Substitutions in a minibinder against a Flammeovirgaceae ATP-dependent zinc protease

The starting design was a 93-residue minibinder that lay against the protease, or possibly one domain of it, mainly through its fourth strand and second helix. All structures and binding changes here were computed, not measured.

Target: MKKVTRKAEKVLIGSTDHVDIPQLHLQDIACKIDTGAETSAIHCHKVKLIEREGQELICFELLDPEHRQYNGKVFTTSNFKERKVKNTSGSAEYRYVITAEVVIFGKAYTTEFTLADRERMKFPILLGKRLLKKNFLVDVSKDNLSFKQKNNHDSEK

Starting design: QREEEENEIVEEETREFRINPNRILRGRRIRRRSGRLEIIYELLERSDDGELTIVISFYEYRRRGESDEEFDEEFEREFEEIVEYYERLRRQQ

Here is the predicted structure of the unmutated complex.
């Protein structure tokens, strides 16, 4: 009898949800499942590069001041990448990318997030194809599937 | 030089929670020579060479009008909230 290594079964997800990013102290944050985007994005405020004791760090706050979960906490990390992207004027600009875990259906998924420090976003988190294509099937007629499951677990105490 | 002396840590209370063998949450309540109180949360992860390194941190400062005791209670509460989150996540696996 031969065992064949099976691919992980994909999980059904809707068009929007609420998820956690525990490394960034975010719980039940609204997100859009963005099948038109390659890389996930997170809404940030005051993103800047600093140097401390010979080490480059990025420094940022999450969300914007008008968001319910904005708390003014300042995050720093040396574990980042820079990506060159074109803006709407055709000029090049740099954006920072971090790696973090997003918790969906009680499971942590490691993925990259581009730090978006420019405009109000309808959803503070966009989950892109890099995360989606190996893990999820998207049903655009559904919402909050992970969030609803989380609440059902809490009610079964 | 003088700014470096003002930023020197003169008191520290540190708490750690082992999330798993490769990951530690560390909370540091510190006082600097200037008198400034801060909480620093650090997530440490074991790298490929086996060494624990800080992968992300975030900082809190005492709020205007907040007593040192209120700030210390906030440190204890927030640290426990983060620990409880990770314990809940582990149980769901």
């Amino acid at each position: 009898m031969k065992k064949v290594t099976r691919k992980a079964e994909k999980v059904l997800i809707g068009s929007t949800d609420h998820v956690d990013i525990p490394q960034l102290h975010l719980q039940d944050i609204a997100c859009k499942i963005d099948t038109g985007a390659e890389t996930s994005a997170i809404h940030c405020h005051k993103v800047k590069l600093i140097e401390r004791e010979g080490q480059e760090l990025i420094c940022f706050e999450l969300l914007d001041p008008e968001h319910r979960q904005y708390n003014g906490k300042v995050f720093t990390t040396s574990n980042f990448k820079e990506r060159k992207v074109k803006n709407t004027s055709g000029s090049a600009e740099y954006r920072y990318v971090i790696t973090a875990e997003v918790v969906i259906f009680g499971k942590a998924y490691t993925t990259e997030f581009t730090l978006a420090d420019r405009e109000r976003m309808k959803f503070p988190i966009l989950l892109g194809k890099r995360l989606l294509k190996k893990n999820f099937l998207v049903d655009v007629s559904k919402d909050n599937l992970s969030f609803k499951q989380k609440n059902n677990h809490d009610s079964e105490k | 030089q003088r700014e470096e002396e003002e930023n020197e840590i003169v008191e520290e209370e540190t708490r750690e929670f082992r999330i798993n063998p490769n990951r530690i949450l560390r909370g540091r309540r510190i006082r600097r020579r200037s008198g400034r109180l801060e909480i620093i949360y650090e997530l440490l992860e074991r790298s490929d060479d086996g060494e624990l390194t800080i992968v992300i941190s975030f900082y809190e400062y005492r709020r205007r009008g907040e007593s040192d005791e209120e700030f210390d209670e906030e440190f204890e509460r927030e640290f426990e909230e983060i620990v409880e989150y990770y314990e809940r996540l582990r149980r769901q696996q």

Binder strand 4 paired backbone to backbone with the target strand spanning V74 to T77. Helix 2 covered the target's D20 to Q27 stretch and reached its V103. From strand 2, binder R23 formed a salt bridge with target E101.

The first mutant was V55A, in strand 4, where the valine made a backbone hydrogen bond with target T77. It came out ahead in the prediction and became the running best. Alanine kept the bond, so the contacts did not explain the gain, though a smaller side chain may have fitted more easily.

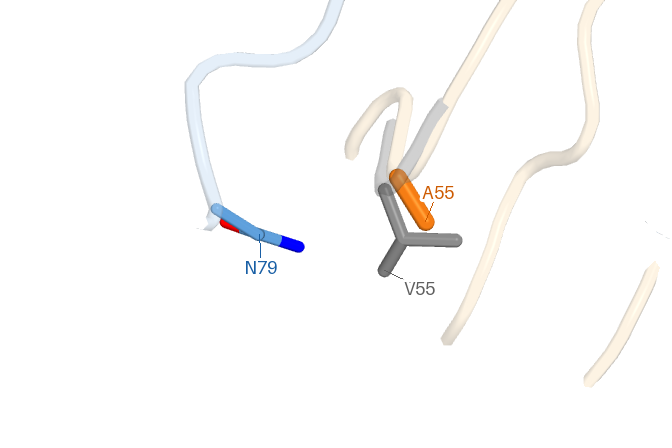
V55A beside target N79, with the old side chain gray, the new one orange and target residues blue. Dashes in these pictures mark polar contacts in a single prediction; some don't hold up in repeat predictions, and the text doesn't count them.

I24T replaced a strand 2 isoleucine that had no steady contact with the target. The prediction came out about level, and the substitution was not kept. Threonine also stayed clear of the target, which probably explained the indifference.

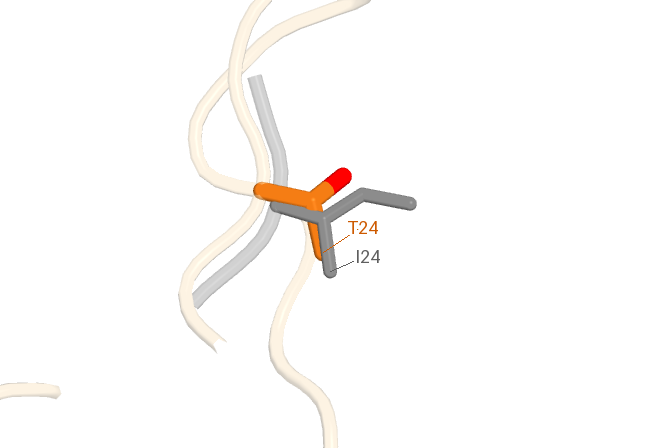
I24T, with no target residue near enough to draw.

R23Q changed the binder arginine that paired with target E101. This mutant came out behind and was dropped. The glutamine only grazed the target's own Q23, and losing a positive charge opposite the glutamate was the likely cost.

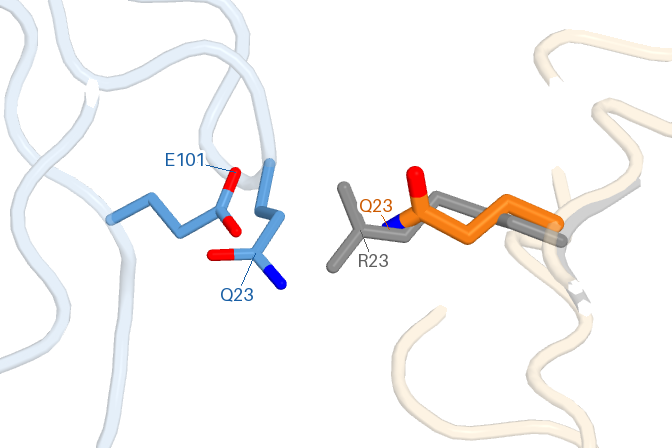
Binder R23Q with target Q23 and E101.

A55S put a hydroxyl on the alanine whose backbone bonded to target T77. Neither version came out clearly ahead, so alanine stayed. Serine preserved the bond, suggesting that either small side chain suited the site.

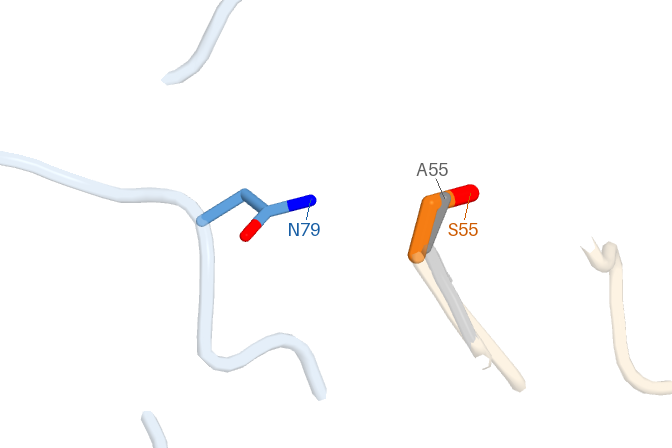
A55S near target N79.

E74R and Y85N were tried together in helix 2. Binder E74 had no steady contact, while Y85 hydrogen-bonded to target D20 and rested against D20, P22 and Q27. The pair finished behind the running best. R74 remained out of contact, N85 bonded to target Q27, and binder E78 lost its hydrogen bond to target H25. Either the charge reversal or the missing ring could have contributed.

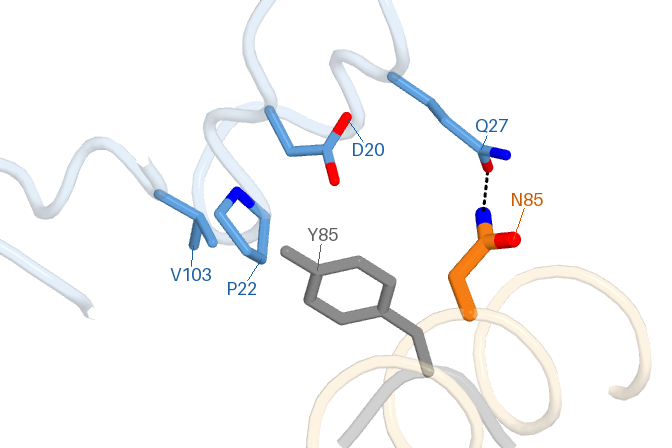
Y85N with target D20, P22, Q27 and V103.

The next mutant combined R23S, E78L and L89Y. Besides the arginine's bridge to target E101, it altered E78, which engaged target H25 and K73, and L89, which lay against target V103. The prediction put it far behind. The binder shifted, with S23 out of contact, L78 touching only target H25 and Y89 lying on target G106. Losing two salt bridges plausibly hurt, but the substitutions could not be separated.

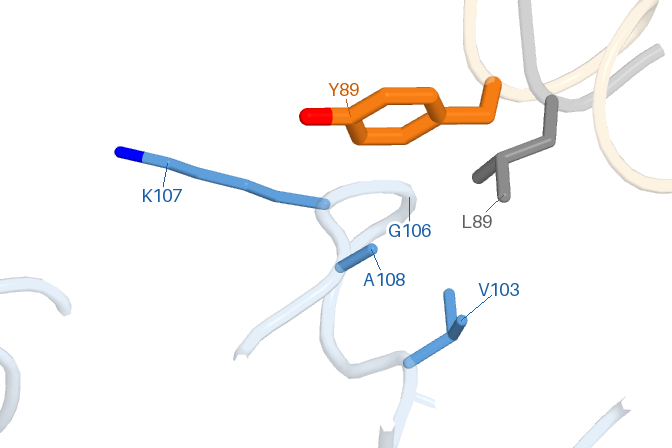
L89Y among target V103, G106, K107 and A108.

I56T and F58P changed two strand 4 residues that shared target F75, with I56 also touching target T77, and F58 target H25 and K73. They came out behind. In a shifted pose, T56 hardly reached target T99, while P58 met target L24, F60 and F75. Binder S57 lost its backbone bond to target T76. Proline lacks an amide hydrogen and fits strands poorly, so it may have disturbed the pairing.

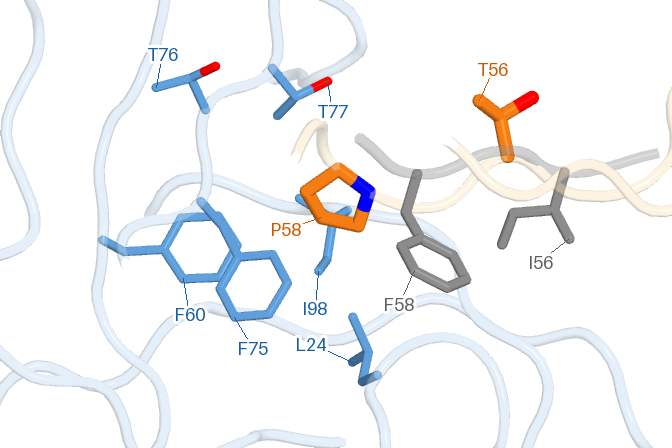
F58P and I56T, with the old binder overlaid on the new pose, near target L24, F60, F75 and T77.

R23I, I82V and Y85F altered the binder's contacts with target E101, H25 and the D20 patch, respectively. This mutant fell far behind in the prediction. No reliable placement emerged, leaving no contacts to interpret, although the chemistry had removed a charge, a methylene and a hydroxyl at once.

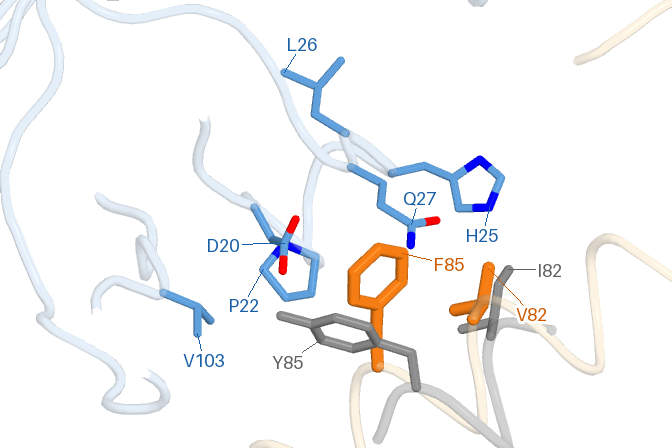
Y85F and I82V near target D20, P22, H25 and Q27.

Y86K replaced the helix 2 tyrosine resting on target P22. It came out far behind. The lysine formed a salt bridge with target E101, but the binder moved, losing its L43 contact with target Q23 and its A55 bond to target T77. The new charge pair apparently could not replace nonpolar cover over the proline.

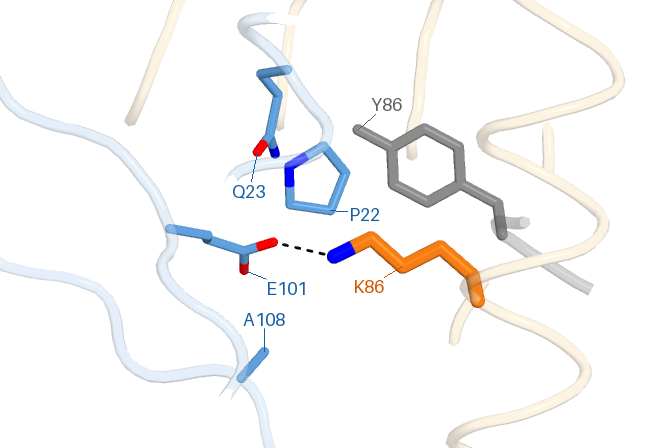
Y86K with target P22, Q23, E101 and A108.

L89K exchanged the leucine against target V103 for lysine. Here the prediction landed far behind the running best. Lysine scarcely touched the valine, suggesting that this nonpolar spot needed close hydrophobic packing that a charged side chain supplied poorly.

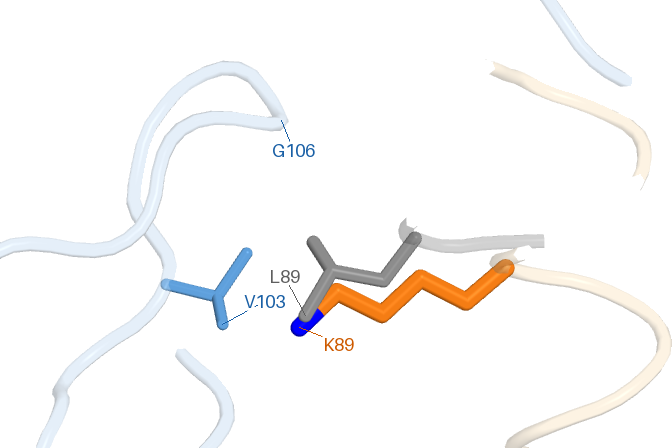
L89K beside target V103 and G106.

F58Y, E78Y and L89E came next. Binder F58 had touched target H25, K73 and F75, E78 had engaged H25 and K73, and L89 had covered V103. The combination came out far behind. The pose changed, with Y58 reaching target residues including L24, F60 and I98, Y78 bonding to the target's Q23 backbone, and E89 lying against target K107. Leaving V103 was a plausible cost, as with L89K, though it was not isolated here.

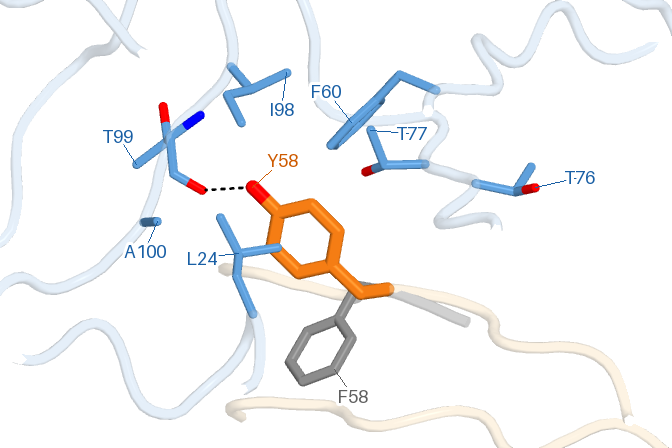
F58Y, with the old binder overlaid on the new pose, near target L24, F60, T77 and I98.

F58M, Y59E and Y85N replaced three aromatic residues: F58 against target H25, K73 and F75, Y59 touching and backbone-paired with target V74, and Y85 on the D20 patch. The mutant came out ahead, and all three were carried forward. M58 retained the same partners, E59 kept the backbone bond, and N85 bonded to target Q27. Binder Y41, L89 and Q92 gained contacts with target H25, A108 and G106, respectively. Less bulk may have let the binder settle closer. Y85N had also appeared in a losing mutant, so its own effect remained unclear.

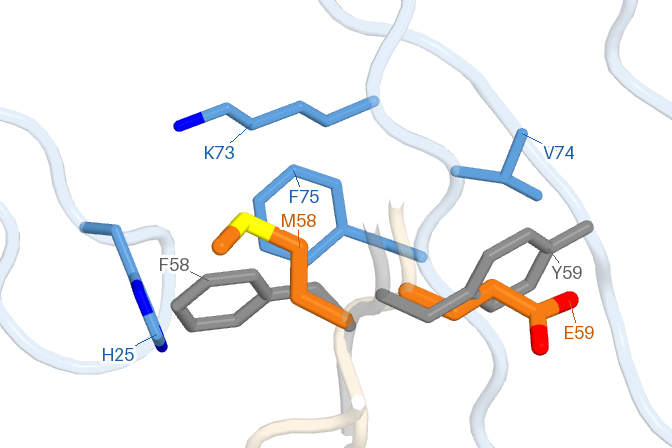
F58M and Y59E with target H25, K73, V74 and F75.

Y41H and E60L changed the strand 3 tyrosine on target H25 and the strand 4 glutamate bridged to target K73. The result was roughly a tie, and neither was retained. Both new side chains touched the same partners, and the lost salt bridge seemed dispensable in this combination.

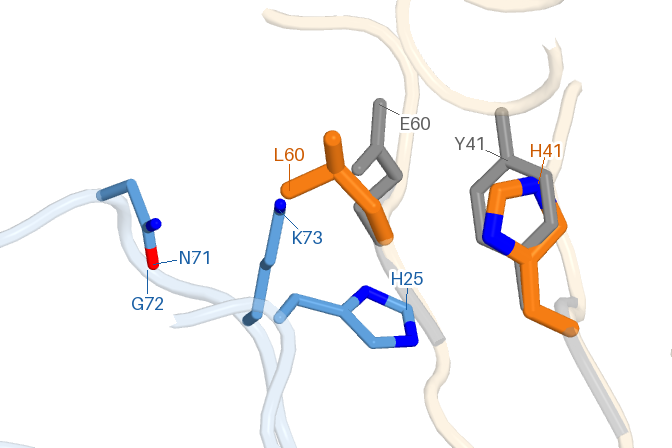
E60L and Y41H near target H25, N71, G72 and K73.

E59Q and R63Q neutralized a glutamate backbone-paired with target V74 and a loop arginine that brushed target N71. The prediction hardly moved, and the running best stood. Q59 kept the pairing and Q63 made no steady contact, so neither charge seemed important.

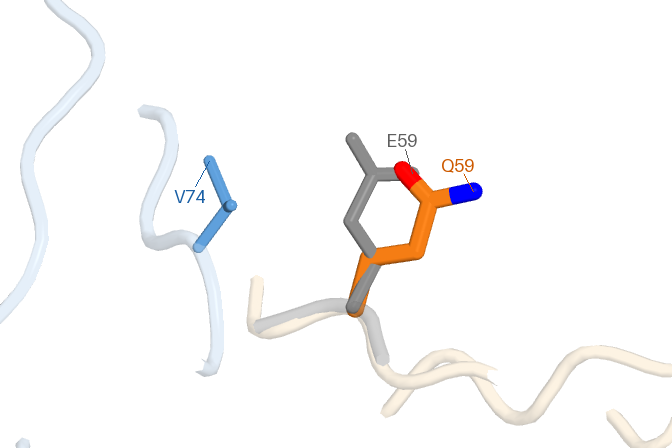
E59Q beside target V74.

M58A and E59L replaced the methionine against target H25, K73 and F75 and the glutamate paired with target V74. Together they came out ahead and entered the running best. A58 still touched K73 and F75, and L59 kept the backbone bond. Binder N85 gained contact with target P22, and binder R88 with target K150, while binder E60 lost its salt bridge. Reduced crowding at 58 or leucine's better strand propensity might have helped.

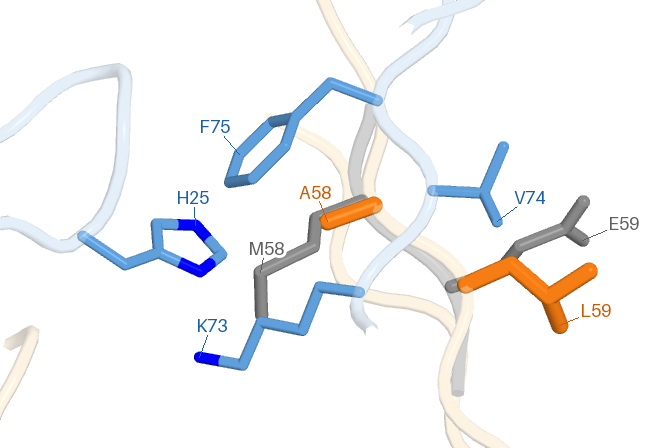
M58A and E59L with target H25, K73, V74 and F75.

A55V and Y86L changed the alanine whose backbone now bonded to target T77 and N79, and the tyrosine on target P22. This mutant came out about even and was not adopted. V55 kept only the T77 bond, while L86 touched target P22 and Q23. Leucine apparently supplied adequate nonpolar cover, though opposing effects could have cancelled.

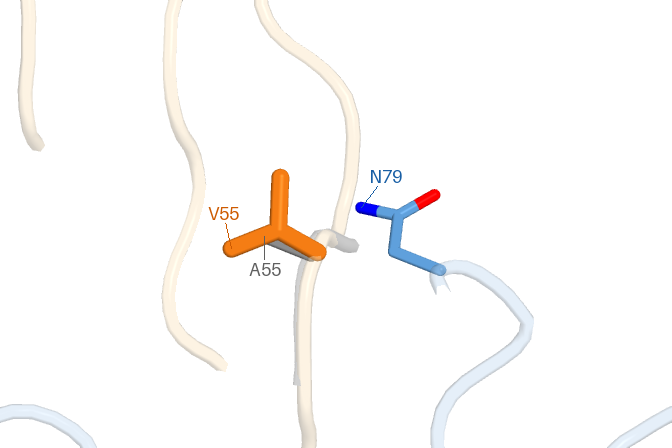
A55V near target N79.

The best design overall carried V55A, F58A, Y59L and Y85N. It came out far ahead of the start in predicted binding, with a confidently modelled interface.

Final design: QREEEENEIVEEETREFRINPNRILRGRRIRRRSGRLEIIYELLERSDDGELTIAISALEYRRRGESDEEFDEEFEREFEEIVENYERLRRQQ

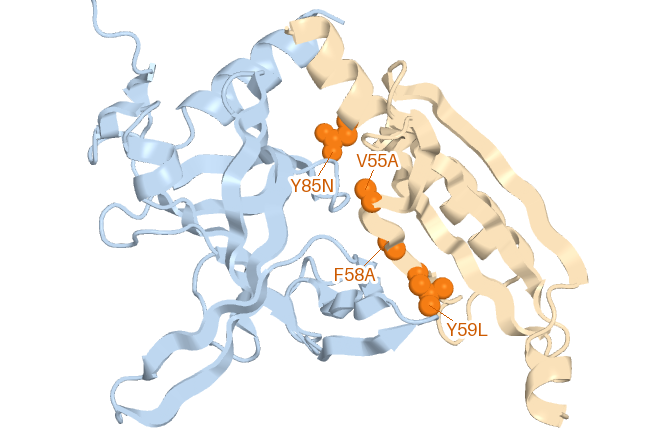
The final complex, with the target pale blue, the binder pale orange and side chains differing from the start as orange spheres.

Against this target, the predictions favored an intact binder strand at 55 to 59, paired with target V74 to T77. Alanine or serine suited 55, isoleucine remained at 56, and methionine or alanine at 58 featured in the improvements. Position 59 held its backbone bond with charged, polar or nonpolar side chains. Beyond the strand, the predictions favored arginine at binder 23 opposite target E101, tyrosine or possibly leucine at 86 over target P22, and leucine at 89 against target V103. Binder E78 and I82 stayed against target K73 and H25, respectively, but neither was tested alone. The clearest things to avoid were removing the charge at 23 and placing lysine at 86 or 89, with proline or tyrosine at 58 suspect on the evidence of combined substitutions.